Nanobody edits against a Bacillus DUF192 domain-containing protein

The target was a DUF192 domain-containing protein from Bacillus.

Target sequence: MKLLNTANGIVVAERITNAHSFFSRLKGLMFTRAFPAGSALHIQPCRSIHTFFMNYAIDVVFVDSHFEVVAVLENMQPKRVSKVYSEAASAIELPAGTIERTGINPGMILTRIRRGGNDL

Starting nanobody, numbered sequentially along the chain: QVQLVESGGGLVQPGGSLRLSCVDSRSIFSISVLNWYRQAPGKERELVAALDPGGITDYADSVKGRFTISRDNAKNTVYLQMRDLKPEDTAVYYCNLYDLLKSEPAPWGQGTQVTVSS

The predicted pose of the binder on its target:
Amino acid sequence: MKLLNTANGIVVAERITNAHSFFSRLKGLMFTRAFPAGSALHIQPCRSIHTFFMNYAIDVVFVDSHFEVVAVLENMQPKRVSKVYSEAASAIELPAGTIERTGINPGMILTRIRRGGNDL
Amino acid sequence: QVQLVESGGGLVQPGGSLRLSCVDSRSIFSISVLNWYRQAPGKERELVAALDPGGITDYADSVKGRFTISRDNAKNTVYLQMRDLKPEDTAVYYCNLYDLLKSEPAPWGQGTQVTVSS
């Protein structure tokens, strides 16, 4: 699936991966040296992001249950924890710089779309 | 509901040692990232140490080699062993649990004061 900013039609990520299982959430980005280009990681449920054990900065987008942007964190440095965003239902981790490049702001709606083929 | 109780702080001379303890009554202790933060006057709270359920640790650069995070699951207790303490380590120290199922931290406790002065 791709991630799209519906407010401006810009593709935010070419591939969004879900981290819904406990094991997937634990493994996240902990052992990677870089965030894969064009990728996003969707963490659900999530109202706070940590960068414990990480070696690079990331961008974070907090969304509600309708994928409306609640808050953004640009260039979140390693070894941090964010505040709790009470209106967030989930979070999307992105390569650092993505929020600025794709114009994501609170109140915008993001959407997931299929990567080709017929709508099923 | 959730009550994190930090203890073990105090006044110590430079080069001294302290062991901080934190007890949690919650059942999620074993599935959380256990962590210690500190906040000096006029500064933001900063991560000192983290310990995941699998035993992987992360430390602030300023404390590597001097501080060790550890756990006792039977007592629901996380420890911070501090050695070779320096005046810049003076702060209120807080423990926290980051719930890996809910992806959010527990509410903060009151902390414990560590003062390093000659």

Structures and outcomes alike came from computation, not from experiment.

In trial 1, predicted affinity for the Y98N/L101V variant went down relative to the starting nanobody. In the binder's CDR3, Y98 had lain against target S48, H50 and V81 and hydrogen-bonded to the S48 backbone. Binder L101 had touched target F22 and made a backbone hydrogen bond to target R25. The variant could not be placed reliably on the target, and neither edit could be blamed alone. The starting nanobody remained the working design.

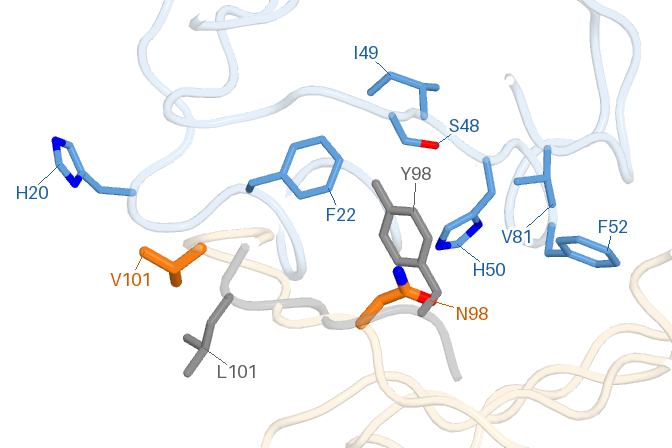
Y98N/L101V, with the old side chains in gray, the new ones in orange and target residues including F22, S48, H50 and V81 in blue. Each close-up shows one of several predicted models, with close polar atoms joined by dashes; the text counts only contacts that most of the models share.

In trial 2, the Y98M form was predicted to perform worse against the target than the working design. Methionine is hydrophobic, but it has neither tyrosine's flat ring nor a hydroxyl to offer the backbone of target S48. Losing these features probably mattered, although the variant gave no dependable structure in which to check. The edit was dropped.

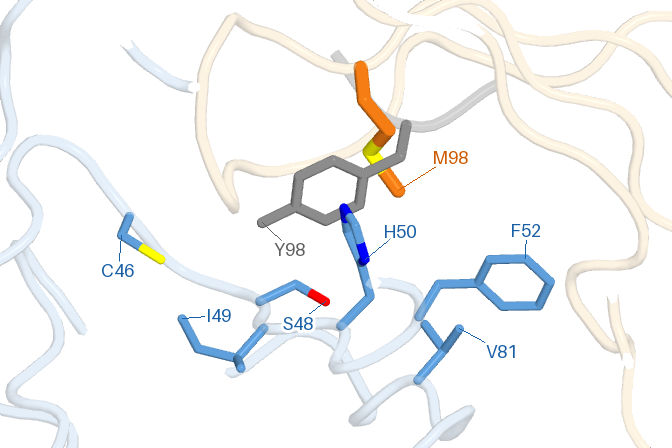
Y98M beside target S48, H50, F52 and V81.

In trial 3, S103T produced looser predicted binding than the working design. Binder S103, in CDR3, had touched target C46, hydrogen-bonded to the backbone of target P45 and paired its own backbone with those of target R47 and S48. Threonine keeps the hydroxyl but branches close to the main chain, which may have disturbed that pairing. Its placement was uncertain, and serine was kept.

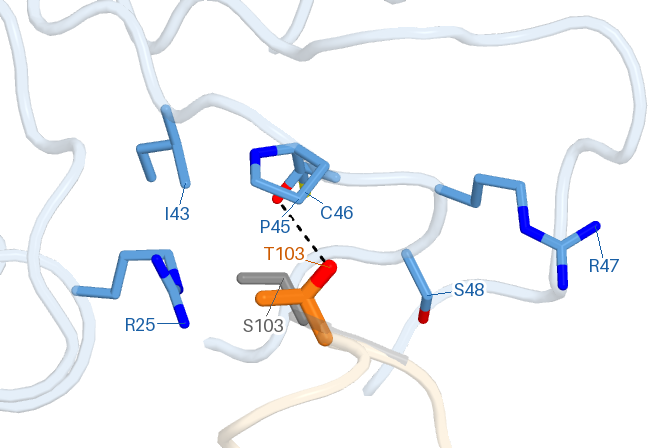
S103T with target P45, C46, R47 and S48.

Trial 4 set D58E against the working design, and its computed binding was inferior. In CDR2, binder D58 had contacted target F53 and K79, with a hydrogen bond to the F53 backbone and a salt bridge to K79. Glutamate carries the same charge one carbon further out, so the result suggested that charge alone was not enough and that length mattered. No reliable complex emerged, and the edit was discarded.

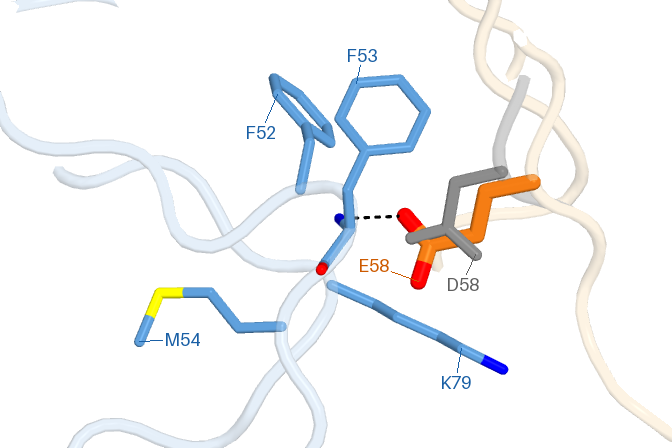
D58E near target F52, F53, M54 and K79.

In trial 5, V33I/D58T was predicted to bind more tightly than the working design. In CDR1, binder I33 kept valine's contacts with target F52 and F53 and also reached target H50. Binder T58 stayed against F53 but gave up aspartate's hydrogen bond and salt bridge. Elsewhere, the backbone of binder Y59 gained a hydrogen bond to target K79, and target F52 gained contact with binder Y98 while losing it with binder Y37.

A little more nonpolar surface plausibly suited this aromatic patch, though the share of each edit was unknown. Both entered the working design.

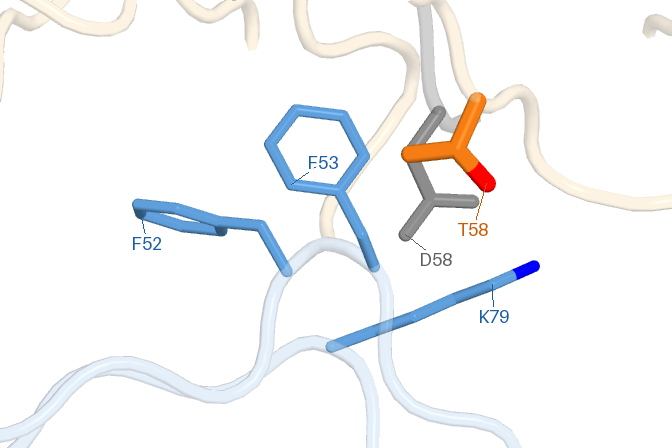
D58T with target F52, F53 and K79.

In trial 6, predicted affinity for Y98H/L101W fell far below that of the working design. Binder Y98 had been touching target S48, H50, F52 and V81, and binder L101 had rested on target F22. Histidine is aromatic but may have been too short to keep the hydrogen bond to the S48 backbone, while tryptophan needs much more room than leucine. The two effects could not be separated, and the new contacts were unresolved. Neither edit was kept.

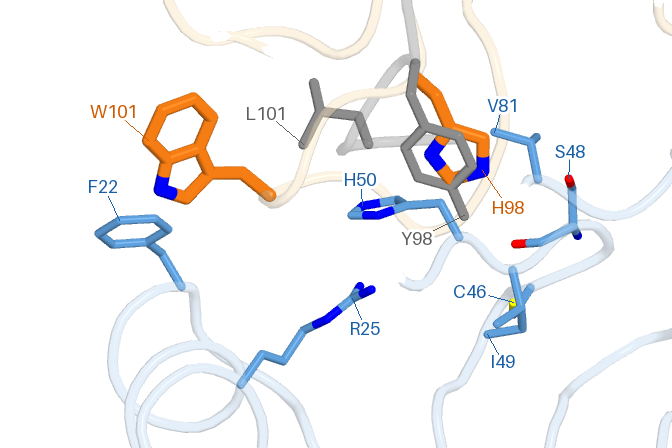
Y98H/L101W among target F22, R25, S48, H50 and V81.

In trial 7, the K102R/P105Y form performed far worse than the working design in the predictions. Binder K102 had made no consistent contact with the target, whereas P105, also in CDR3, had sat against target V81 and V84. Tyrosine would remove proline's backbone restraint and add a large ring beside those valines. That was a plausible cause, but the variant had no trustworthy placement and a role for K102R could not be excluded. Both edits were dropped.

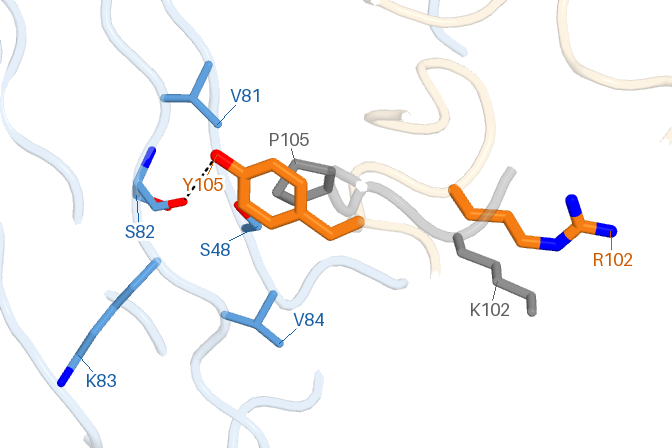
K102R/P105Y with target S48, V81, S82 and V84.

In trial 8, Y98E produced much looser modelled binding than the working design. The edit replaced the ring that had lain against target H50, F52 and V81 with a flexible, charged side chain. No convincing complex was obtained, but a carboxylate is costly to pull out of water and would probably be a poor partner for this partly nonpolar surface. Tyrosine stayed.

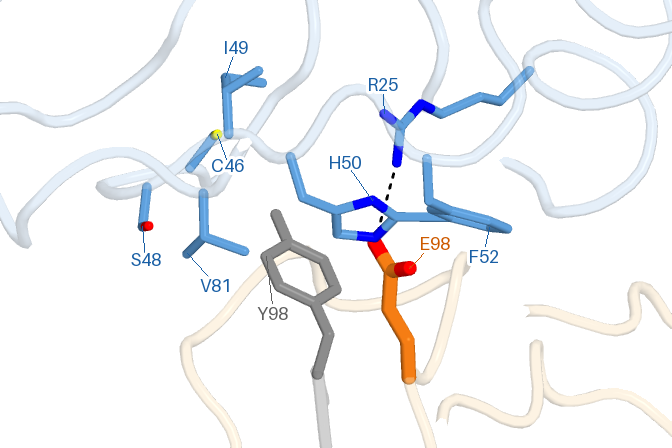
Y98E beside target S48, H50, F52 and V81.

Trial 9 set S103N against the working design, and its predicted binding was superior. Binder N103 kept the contact with target C46, the hydrogen bond to the backbone of target P45 and the backbone pairing with target S48, and it also reached target S21. Asparagine seemed to offer more reach while remaining a hydrogen-bond donor, without threonine's branch next to the main chain. Binder L100 lost its backbone hydrogen bond to target R25, and binder L101 left target F22. The edit was carried forward.

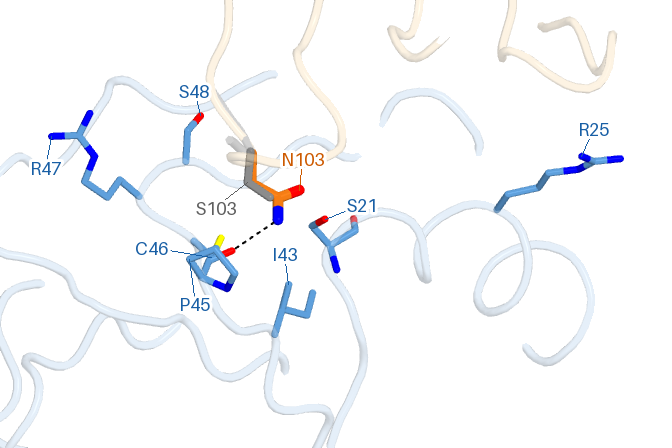
S103N with target S21, P45, C46 and S48.

In trial 10, I56L/N103D was expected to bind far more loosely than the working design. Binder I56, in CDR2, had touched target L29 and F53, and leucine would present a different shape to them. At binder position 103, aspartate resembles asparagine in size, but its side chain cannot donate a hydrogen bond to the backbone of target P45. Either change could have been responsible, and the variant's position on the target was unclear. Neither was retained.

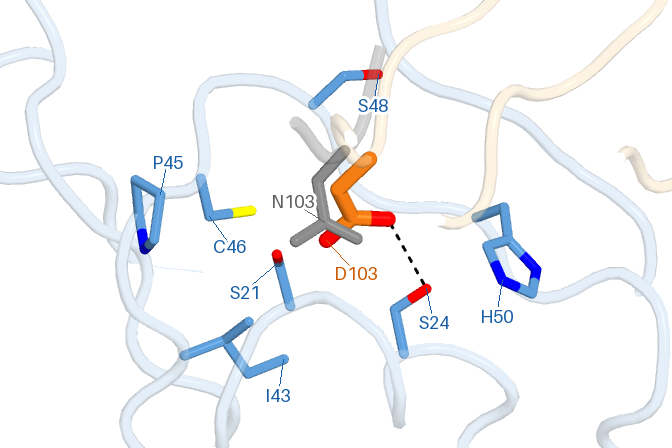
N103D near target S21, I43, P45, C46 and S48.

In trial 11, computed affinity for L100H/E104F dropped steeply from that of the working design. In CDR3, binder L100 had made a backbone hydrogen bond to target S21, and binder E104 had formed a salt bridge with target R47. Phenylalanine cannot preserve that charge pair, which offered one explanation. The effect of the histidine was unknown, since no dependable structure resulted, and both edits were set aside.

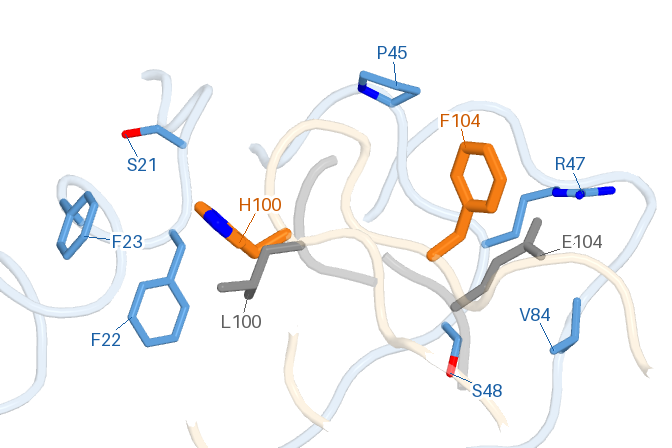
L100H/E104F with target S21, F22, R47 and V84.

In trial 12, the Y98D form was predicted to perform far worse than the working design. Aspartate is short and charged, and it probably could not cover the surface that tyrosine had spanned across target S48, H50, F52 and V81. As with methionine and glutamate at this position, the binder found no convincing placement. Y98 was again kept.

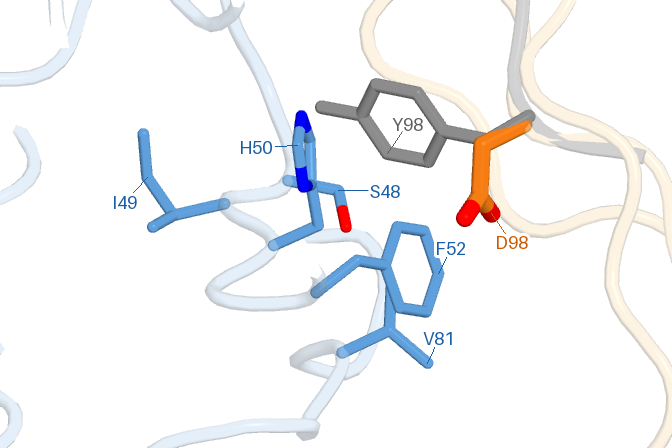
Y98D, laid onto the earlier design's pose, with target S48, H50, F52 and V81.

In trial 13, A50R/E104W produced much looser predicted binding than the working design. The small binder A50, in CDR2, had fitted against target F52 and F53, where a long, charged arginine would probably be hard to accommodate. Tryptophan at binder position 104 also removed the acid that had paired with target R47. The complex was too uncertain to show which mattered more, and neither edit was kept.

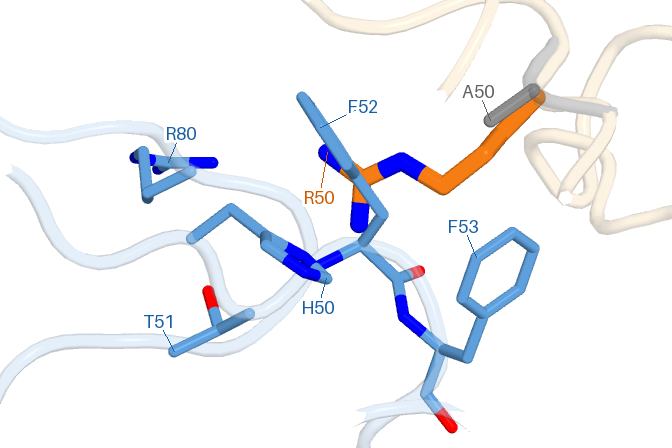
A50R, laid onto the earlier design's pose, with target H50, F52, F53 and R80.

Trial 14 set D52A against the working design, and its modelled binding was superior. Binder D52, in CDR2, had touched target R25 and F53 and formed a salt bridge with R25. Alanine lost the bridge and lay against target F22 and F53. Binder I33 also gained contact with target F22, binder T58 with target F52 and binder Y37 with target V81, while binder P105 lost contact with V81.

A small nonpolar residue apparently let the target's phenylalanines settle against the binder, which seemed to be worth more than the charge pair. D52A joined the working design.

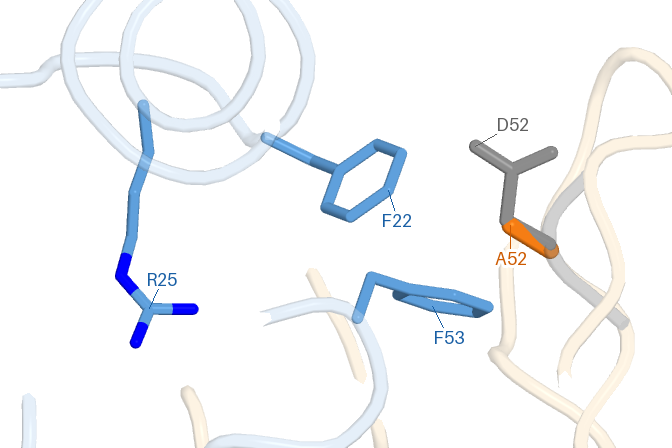
D52A with target F22, R25 and F53.

In trial 15, A52R was predicted to bind far more loosely than the working design. Binder R52 still touched target F53 and extended to target M30 and F31, but both it and binder I33 lost contact with target F22. The long, charged side chain appeared to disrupt the fit around F22, and its new contacts did not compensate. Alanine was retained.

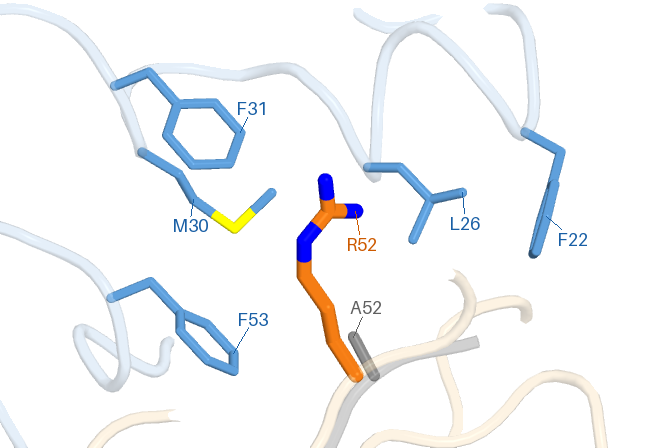
A52R among target F22, L26, M30, F31 and F53.

In trial 16, predicted affinity for N35T/P105L rose above that of the working design. In CDR1, binder N35 had only grazed target F52, whereas T35 rested against it. Binder L105 exchanged proline's contacts with target S48 and V84 for contact with target V81. Nearby, binder N103 reached target I43 and binder E104 reached V84. Threonine's methyl group and leucine's aliphatic side chain plausibly suited their nonpolar partners, though neither edit was tested alone. Both were carried forward.

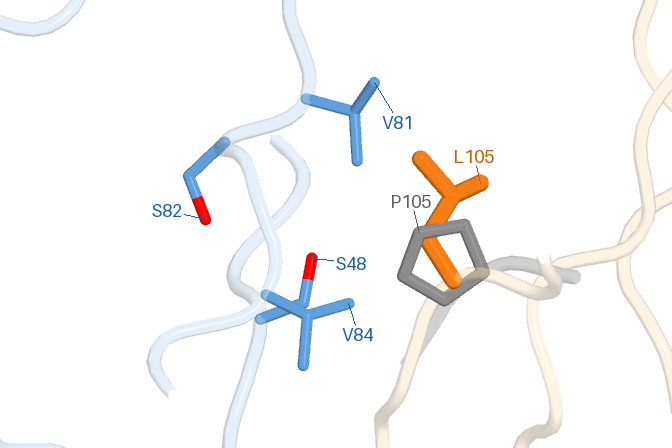
P105L beside target S48, V81, S82 and V84.

In trial 17, the L100Y/E104Y form was predicted to perform far worse than the working design. Binder Y100 touched target F22, as leucine had. Binder Y104 kept the contact with target V84 but lost the salt bridge to target R47. That loss was the clearest difference and the likelier cause, although a cost from the larger residue at position 100 remained possible. Neither edit was kept.

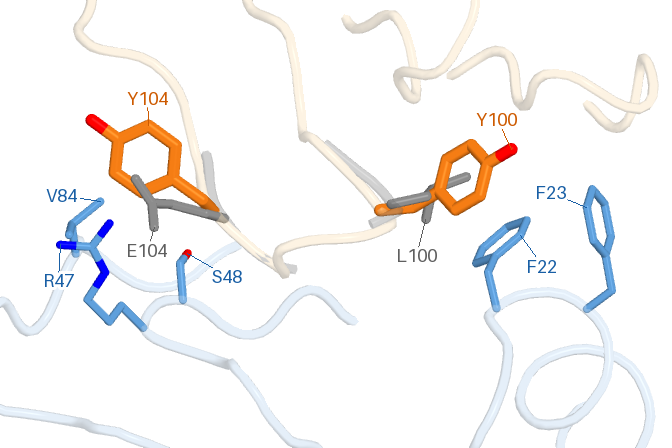
L100Y/E104Y with target F22, F23, R47, S48 and V84.

The best design overall was the one from trial 16, carrying V33I/N35T/D52A/D58T/S103N/P105L. It was predicted to bind far better than the starting nanobody, and its interface was modelled with confidence.

Final sequence: QVQLVESGGGLVQPGGSLRLSCVDSRSIFSISILTWYRQAPGKERELVAALAPGGITTYADSVKGRFTISRDNAKNTVYLQMRDLKPEDTAVYYCNLYDLLKNELAPWGQGTQVTVSS

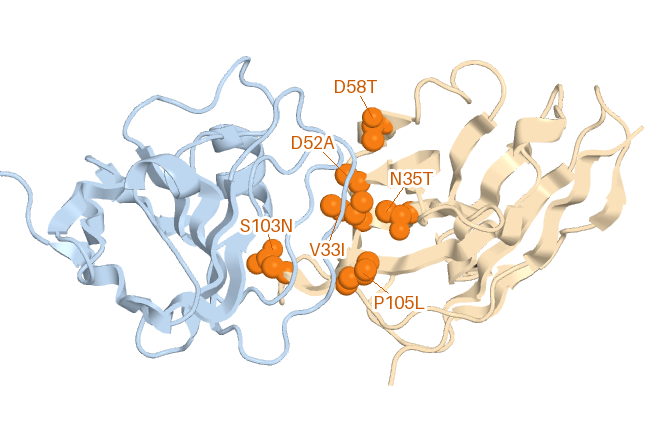
The whole final complex, with the target in pale blue, the binder in pale orange and the side chains that differ from the start as orange spheres.

Taken together, the predictions favored compact, uncharged side chains against target F22, F52 and F53. Binder I33, T35, A50, A52 and T58 covered this aromatic patch, supported by binder L47, I56 and L100. Beside it, the predictions favored tyrosine at binder position 98, able both to lie across target H50, F52 and V81 and to hydrogen-bond to the backbone of target S48. Binder Y37 and the aliphatic L105 also covered V81.

The favored polar contacts came from a neutral hydrogen-bond donor, asparagine, at binder position 103 along the target loop from P45 to S48, and probably from an acid at binder position 104 facing target R47. Target K79 was met by binder D61 and the backbone of binder Y59.

The predictions argued against replacing binder Y98, placing a charged residue at binder position 52, lengthening the acid at 58 or using threonine at 103. Aromatic residues at 104 or 105, arginine at 50 and aspartate at 103 also looked unfavorable, though each was seen only alongside another edit. Salt bridges had to be judged by location: the design improved while giving up those of binder D52 and D58 beside the aromatic patch, but every variant lacking binder E104 was predicted to bind far worse.